# Reshaping a minibinder against an AP-5 sigma-1-like subunit

The target, AP-5 complex subunit sigma-1-like from Homosclerophorida: MVYAFLVHTVNPGPCRILFAAFYGCEDSESEIPDEKLRARRKEQLNQIAEQVQSEFSFRSSTTGTKYSGEGISDELLAVKETGFFRLASGCPFKESKFVLWMTQARCGYTIVMEEDENRILAENVLNLMLRLIDVYVKKQDETTIQILLKADKMASVVHLFLPNGQLQFINHRVVEQYQKELELLLSGK

The starting minibinder, 66 residues long: GKIIIIEKFKNLSKKDKKSAEKAVRVIEKLLKKSKKPPDMYFYPSENPENFIKILKEIIIYYKKKN

Structure prediction before any mutation:
């Protein structure tokens, strides 16, 4: 079960949350006013996104994934970094979670899932979500690139790829069908 | 499931407000199709100028890499 999905910035500069979807909740949250729950969740998201940003920065500085050589800069747009870590109980959730993250063009795309979830399945789904985002942006504008999806685009991608917080195996034929469904959803039909 | 748009900035332009309303309608249709919709949070920056600045930085990054 996916617990949450978030989109955030990674270097340079402060880590910022751009979007989040929560499929899970903690037992104590049922009685919290919406404003207080929103603030609590924002703090949890900040902790996770800052850890993702820290791991991304560490990998870039120590593994040489950043290139200073000529002719490599165009490949930075296609470079994906991927990582996985565990959140211990109480840090920030009551129960431990797994975190899978991928970066593309200085944005982090991060799945928080229950420990009984399948990492390989989560990687498959997240990779396909990022492929769809990349293809869709290129189709819209060759000279202007938007990394951050508009709210309706992000919500539509999340709806198709994370239905009810469930991870499903997705093949290429399903991806093509999802691209068509995305176009219909965004047209307002 | 709840759609939560963080409207900390009451100085959003009329164009931005209309765009947000359109997005809400699309998302509401998606929620009707889902049995267990998530709580969705959209975080514009604390100030619209910062949000626009972030988008411009992202766009400049991609243009330089093309």
């Amino acid at each position: 079960m996916v617990y949450a999905f978030l989109v955030h910035t990674v270097n340079p500069g402060p880590c910022r949350i751009l979007f989040a979807a929560f499929y899970g909740c903690e037992d104590s949250e049922s009685e919290i006013p919406d404003e207080k729950l929103r603030a609590r969740r924002k703090e949890q998201l900040n902790q996770i996104a800052e850890q993702v940003q820290s791991e991304f920065s560490f990998r870039s500085s120590t593994t040489g994934t950043k290139y200073s050589g000529e002719g490599i800069s165009d490949e930075l747009l296609a470079v994906k970094e991927t990582g996985f870590f565990r959140l211990a109980s109480g840090c920030p959730f009551k129960e431990s979670k797994f975190v899978l993250w991928m970066t593309q063009a200085r944005c982090g795309y991060t799945i928080v899932m229950e420990e009984d979830e399948n990492r390989i399945l989560a990687e498959n789904v997240l990779n396909l979500m990022l492929r769809l985002i990349d293809v869709y942006v290129k189709k819209q504008d060759e000279t202007t690139i938007q990394i951050l999806l508009k709210a309706d685009k992000m919500a539509s991608v999340v709806h198709l790829f994370l239905p009810n917080g469930q991870l499903q195996f997705i093949n290429h034929r399903v991806v093509e069908q999802y691209q068509k469904e995305l176009e219909l959803l965004l047209s307002g039909k | 499931g709840k759609i939560i748009i963080i409207e900390k900035f009451k100085n959003l332009s009329k164009k931005d407000k209309k765009s947000a309303e359109k997005a809400v309608r699309v998302i509401e249709k998606l929620l009707k199709k889902s049995k267990k919709p998530p709580d969705m949070y959209f975080y514009p920056s604390e100030n619209p100028e910062n949000f626009i600045k972030i988008l411009k930085e992202i766009i400049i990054y991609y243009k330089k890499k093309n």

The site combined a target strand, L18 to F22, with neighbouring helices, one carrying R38 and R41 and another running through T144 to H159. In the starting design, the binder's strand paired with the target's while its second helix lay against the surface around target D152.

All structures and binding changes here were computed by a structure prediction model, not measured. Each mutant was compared with the parent sequence, the best design up to that point.

## 1. K29->R + L30->K

In the binder's second helix, K29 hydrogen-bonded to the backbone of target G188, and L30 rested against target A155, S156, H159 and L185. The pair of substitutions was predicted to be damaging, and the model could not place the mutant reliably. Putting a charge in the leucine's partly nonpolar pocket was a plausible cause, though R29 may have contributed.

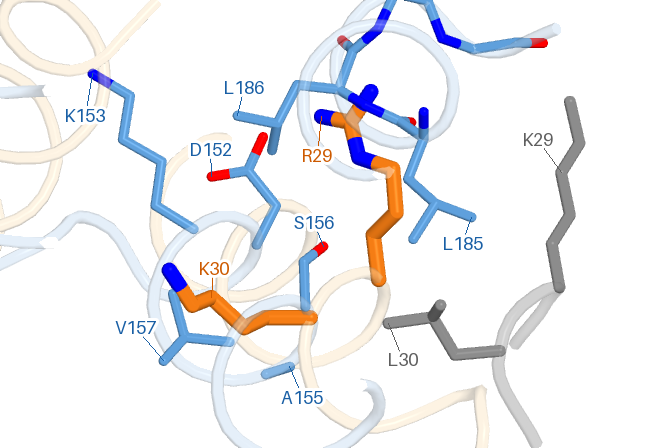
K29->R + L30->K overlaid on the parent's pose near target A155, S156, L185 and G188, with old side chains gray, new ones orange and target residues blue. These views use one predicted model apiece and draw its polar contacts as dashes; the text follows the consensus of the predictions, so the two can differ.

## 2. A20->L

Binder A20, in the same helix, had no consistent contact with the target. With leucine there, the modelled interface improved, and this mutant became the parent sequence. L20 reached target L148, and the binder shifted, bringing its F9 onto target I145 and its F42 onto I147 while giving up the salt bridge from K2 to target D34. The larger side chain probably filled space over a hydrophobic patch.

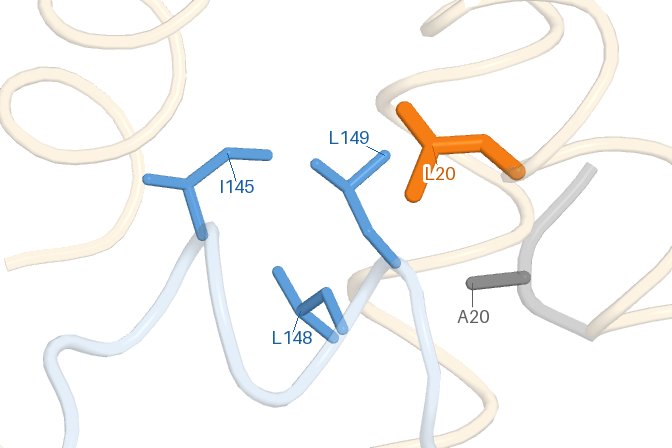
A20->L beside target I145, L148 and L149, with the old binder overlaid on the new pose.

## 3. D16->E

Binder D16, near the start of the second helix, leaned on target L149. Predicted affinity was lower with glutamate. E16 still touched L149, but hydrogen bonds from binder K29, S45 and E46 to the target disappeared. Since the charge was unchanged, the extra length may have disturbed the helix's seating.

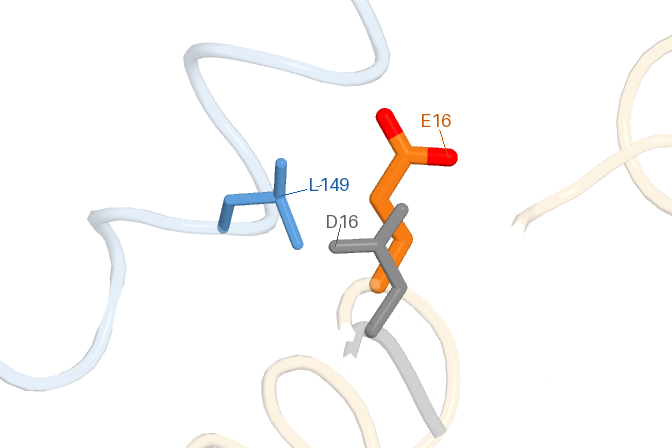
D16->E beside target L149.

## 4. A23->V + E46->I

Binder A23 sat against target D152, and E46, in the loop after the strand, hydrogen-bonded to target T144. This mutant was expected to be a much stronger binder and became the parent sequence. V23 touched L149 as well as D152, I46 made no lasting contact, and binder L20 moved from target L148 to I145. Fuller nonpolar packing by the valine is an attractive explanation, but neither substitution was tested alone.

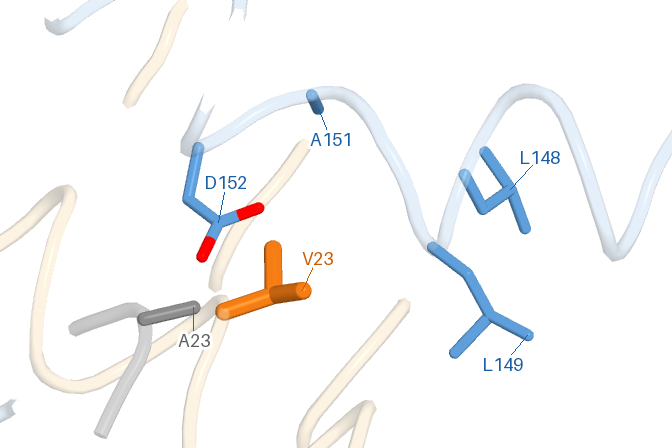
A23->V among target L148, L149, A151 and D152.

## 5. I27->R

Binder I27, a helical turn further on, lay over target A151 and D152. Arginine was predicted to destabilize the complex severely, leaving no dependable binding pose. Despite the nearby acid, the space probably suited a compact hydrophobe better than a long, charged chain.

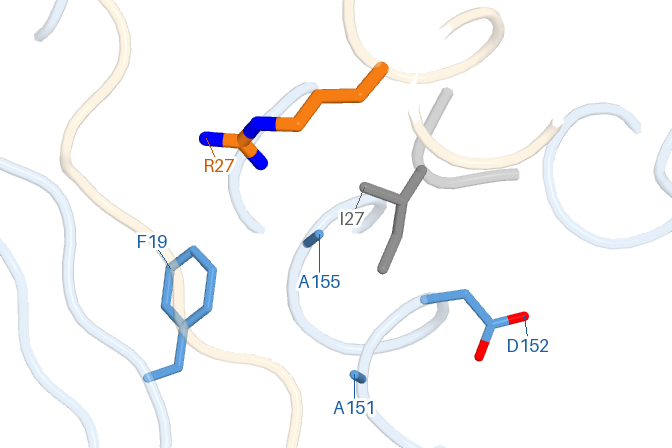
I27->R overlaid on the parent's pose near target F19, A151, D152 and A155.

## 6. S19->E

Binder S19, in the second helix, only grazed target L149. The modelled interface deteriorated sharply with glutamate. E19 found no stable partner, the binder moved, and its L20 and L55 lost contact with target I145 and L148, respectively. A larger side chain may have been incompatible with the helix's close approach.

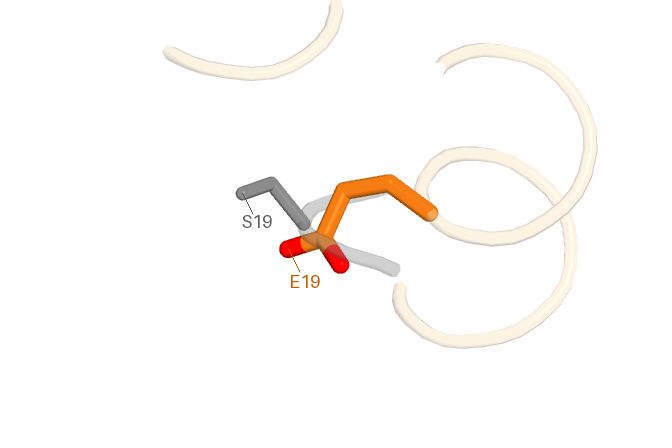
S19->E, with the old binder overlaid on the new pose and no target residue near enough to show.

## 7. D16->S + L30->K

Binder D16 touched target L149, while L30 occupied the pocket lined by A155, S156, H159 and L185. Predicted affinity was far lower, and the model settled on no trustworthy pose. Both mutants containing K30 had now behaved this way, which cast suspicion on the lysine, although each carried another substitution.

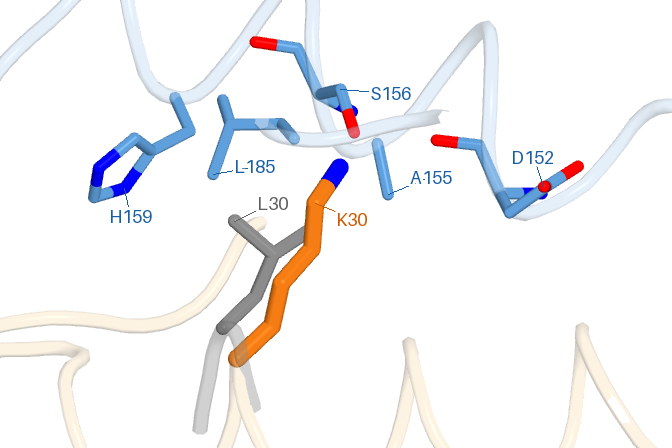
L30->K overlaid on the parent's pose near target A155, S156, H159 and L185.

## 8. S19->W

Here the binder serine at the edge of target L149 gave way to a large aromatic residue. Tryptophan was predicted to be highly damaging. It made no persistent contact, and the binder shifted, regaining contacts with target D34 and N164 but pulling F9 off T144, I145 and L148. With acidic and aromatic replacements faring alike, size looked like the common problem.

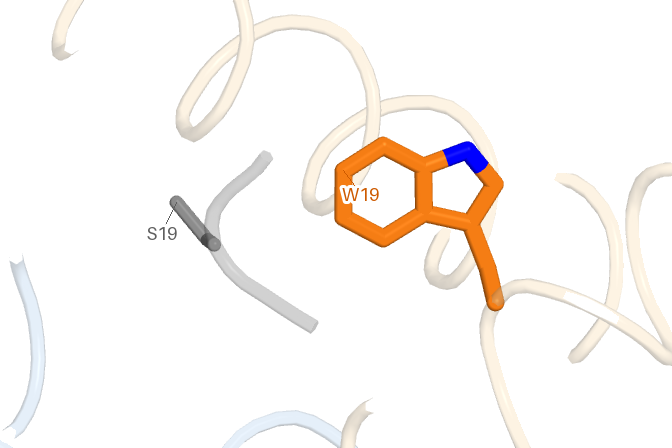
S19->W, with the old binder overlaid on the new pose and no target residue near enough to show.

## 9. Y43->H

Binder Y43, just past the strand, packed against target R16, L18 and I147 and shared a backbone hydrogen bond with L18. The histidine mutant was expected to be a much weaker binder. H43 touched only T144, and the backbone bond was gone. The smaller, more polar ring apparently could not bridge the target's strand and helix.

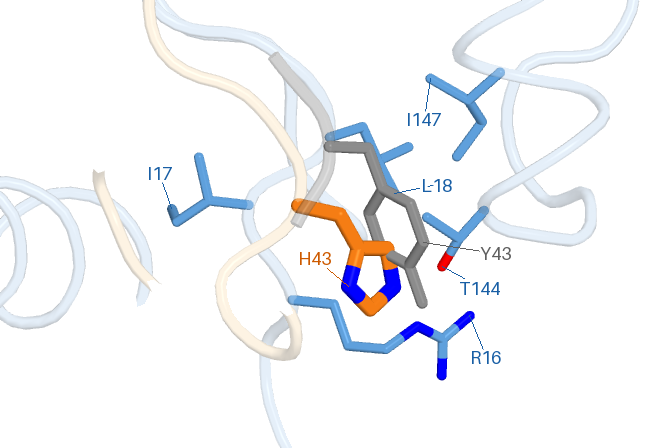
Y43->H among target R16, L18, T144 and I147.

## 10. V26->R

Binder V26, in the second helix, contacted target D152 and L186. Arginine was predicted to be tolerated, with no clear gain, and the parent sequence stood. R26 formed a salt bridge with D152 and a hydrogen bond to the L186 backbone, but binder K22 lost those very interactions. One basic residue seemed simply to have replaced another.

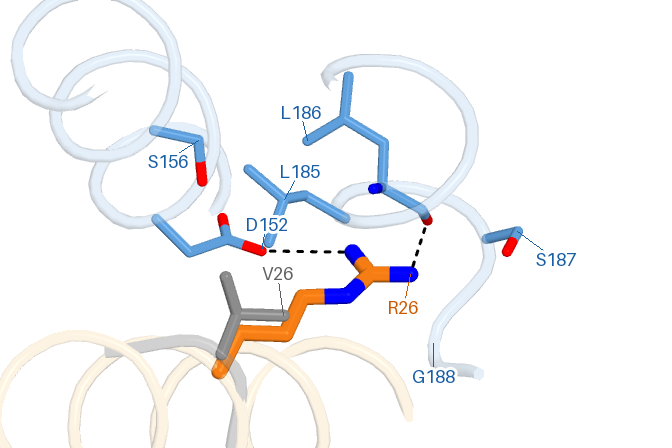
V26->R near target D152, L185 and L186.

## 11. L12->N

Binder L12, in the loop before the second helix, rested on target I145. The modelled interface deteriorated badly with asparagine. N12 made no regular contact, and binder F9 left target T144 and L148, although the strand region picked up contacts. The polar amide probably broke up a hydrophobic cluster holding this end of the binder down.

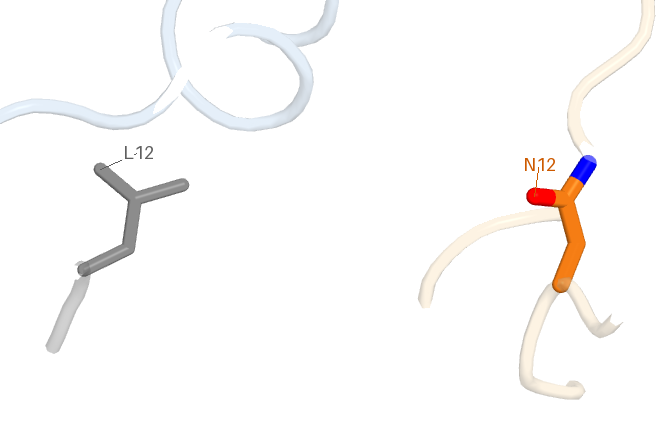
L12->N, with the old binder overlaid on the new pose and no target residue near enough to show.

## 12. S34->D

Binder S34, in the loop after the second helix, had no regular target partner. Predicted affinity was essentially unchanged, and the substitution was not kept. D34 just brushed target H159, and binder K29 gained a contact with target K189. This peripheral position presumably left the new charge in solvent.

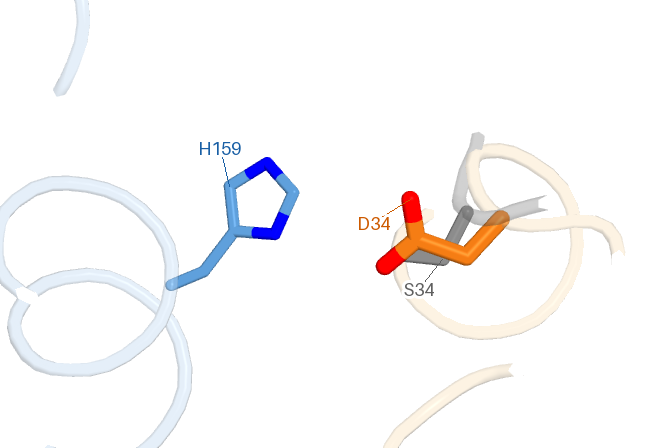
S34->D beside target H159.

## 13. D16->G

This substitution removed the binder side chain that lay against target L149. It was predicted to destabilize the complex greatly, and no reliable pose emerged. Glycine offers no side-chain packing and favors helices poorly. Taken with the glutamate result, this suggested a need for aspartate's particular size and shape.

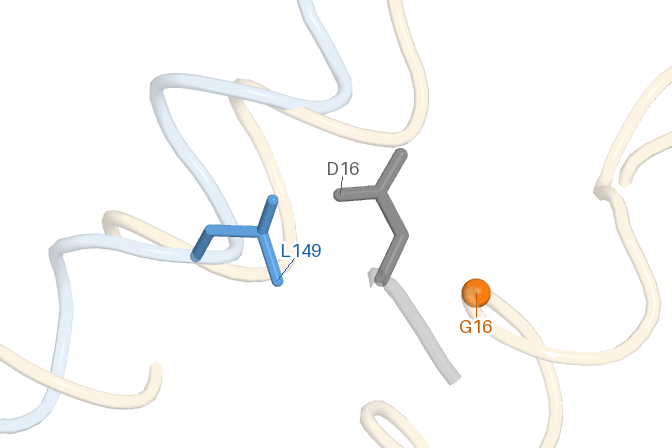
D16->G overlaid on the parent's pose near target L149.

## 14. K17->A

Binder K17, in the second helix, did not consistently touch the target. Alanine was predicted to be advantageous, and this mutant became the parent sequence. A17 made no contact either, but binder L20 regained target L148, and binder D39 and M40 formed a salt bridge and a backbone hydrogen bond, respectively, with target R38. The effect was evidently indirect, perhaps through a steadier helix.

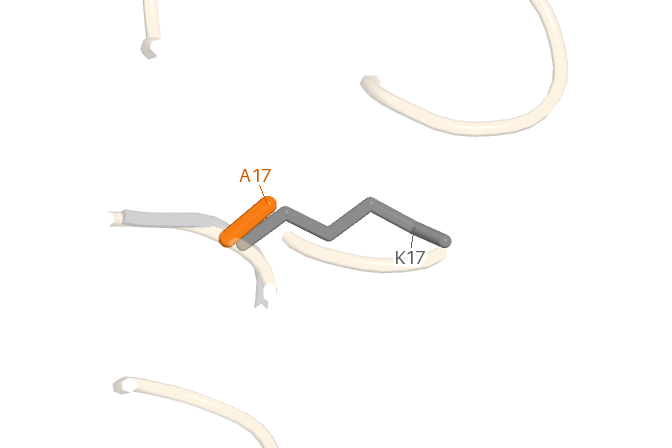
K17->A, with no target residue near enough to show.

## 15. D16->M + L55->T

Binder D16 contacted target L149, and L55, in the third helix, contacted target L148. Predicted affinity was much lower for the double mutant. M16 only skimmed I145 and L149, T55 hardly reached L148, and the new bonds to R38 were lost. Looser packing at either position could have been responsible.

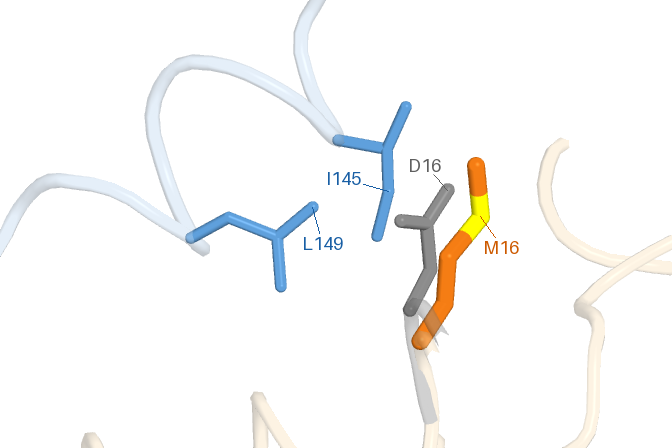
D16->M beside target I145 and L149.

## 16. I27->V

Binder I27 covered target A151 and D152. The modelled interface held about steady with valine, so the parent sequence was retained. V27 kept D152 but no longer reached A151, while binder K22 gained packing against target L186. Unlike arginine, valine preserved the branched, nonpolar character that this position seemed to need.

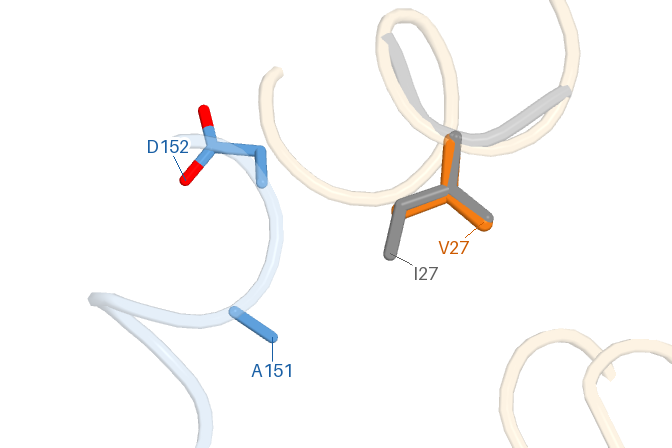
I27->V beside target A151 and D152.

## 17. D39->E + Y41->E

On the binder's strand, D39 paired with the backbone of target F22 and formed salt bridges with R38 and R41. Binder Y41 paired with target A20 and packed against A20, F22, R38, R41, K42 and L45. The mutant was expected to be a far weaker binder. The backbone pairing survived, with E39 bridging to R41 and E41 to R38, but the tyrosine's broad packing vanished. Charge pairing probably could not replace the ring, though the change at 39 may also have mattered.

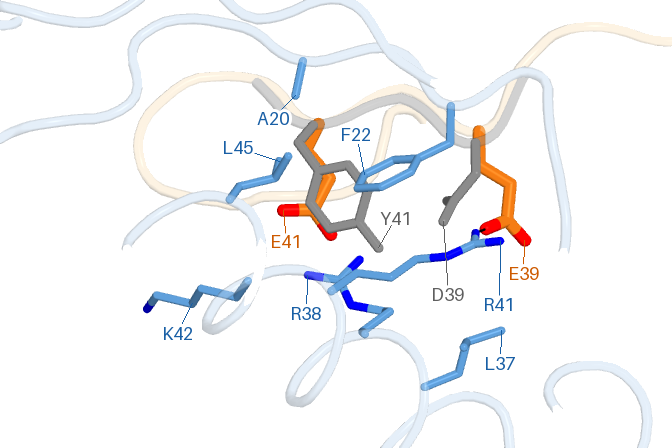
D39->E + Y41->E among target A20, F22, R38, R41, K42 and L45.

## 18. Y43->R

Binder Y43 again lay against target R16, L18 and I147, its backbone bonded to L18. Arginine was predicted to be very damaging. R43 lost these interactions and placed its positive charge near target R16. Repulsion may have added to the cost, but the histidine result pointed to loss of the tyrosine's packing as the shared cause.

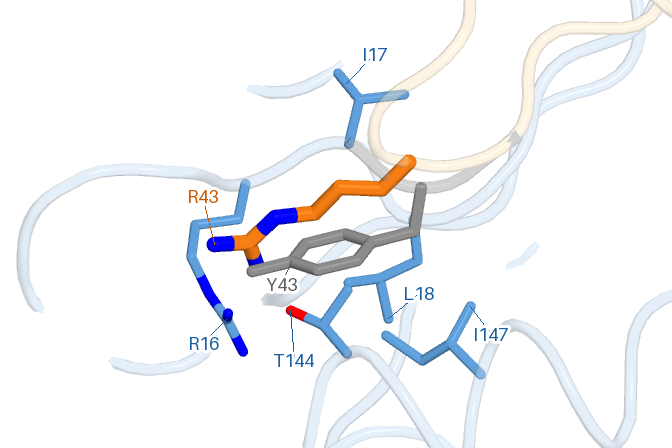
Y43->R among target R16, L18, T144 and I147.

## What this target wants from a binder

The best design came from mutant 14 and carried K17->A + A20->L + A23->V + E46->I. It had a confidently modelled interface and was expected to be a much stronger binder than the start.

Its sequence: GKIIIIEKFKNLSKKDAKSLEKVVRVIEKLLKKSKKPPDMYFYPSINPENFIKILKEIIIYYKKKN

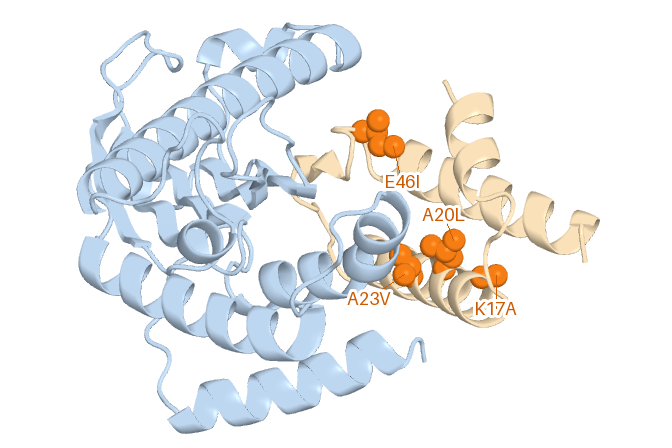
The final complex, with the target pale blue, the binder pale orange and side chains that differ from the start as orange spheres.

The predictions favored nonpolar cover for target I145, L148 and L149, supplied by binder F9, L12, L20, V23, F51 and L55. Further along the second helix, they favored isoleucine or valine at binder position 27 and were consistent with keeping leucine at 30. One basic partner for target D152, from binder position 22 or 26, appeared sufficient.

They also favored a binder strand paired with target L18 to F22, with D39 facing the target's arginines and tyrosines at 41 and 43 providing broad packing. Near the start of the second helix, aspartate was preferred at 16, a small serine at 19, and alanine over lysine at 17.

The substitutions to avoid, on these predictions, were those that added bulk at 19, replaced D16, or exchanged well-packed hydrophobic and aromatic side chains for polar or charged ones, even when an opposite charge lay nearby.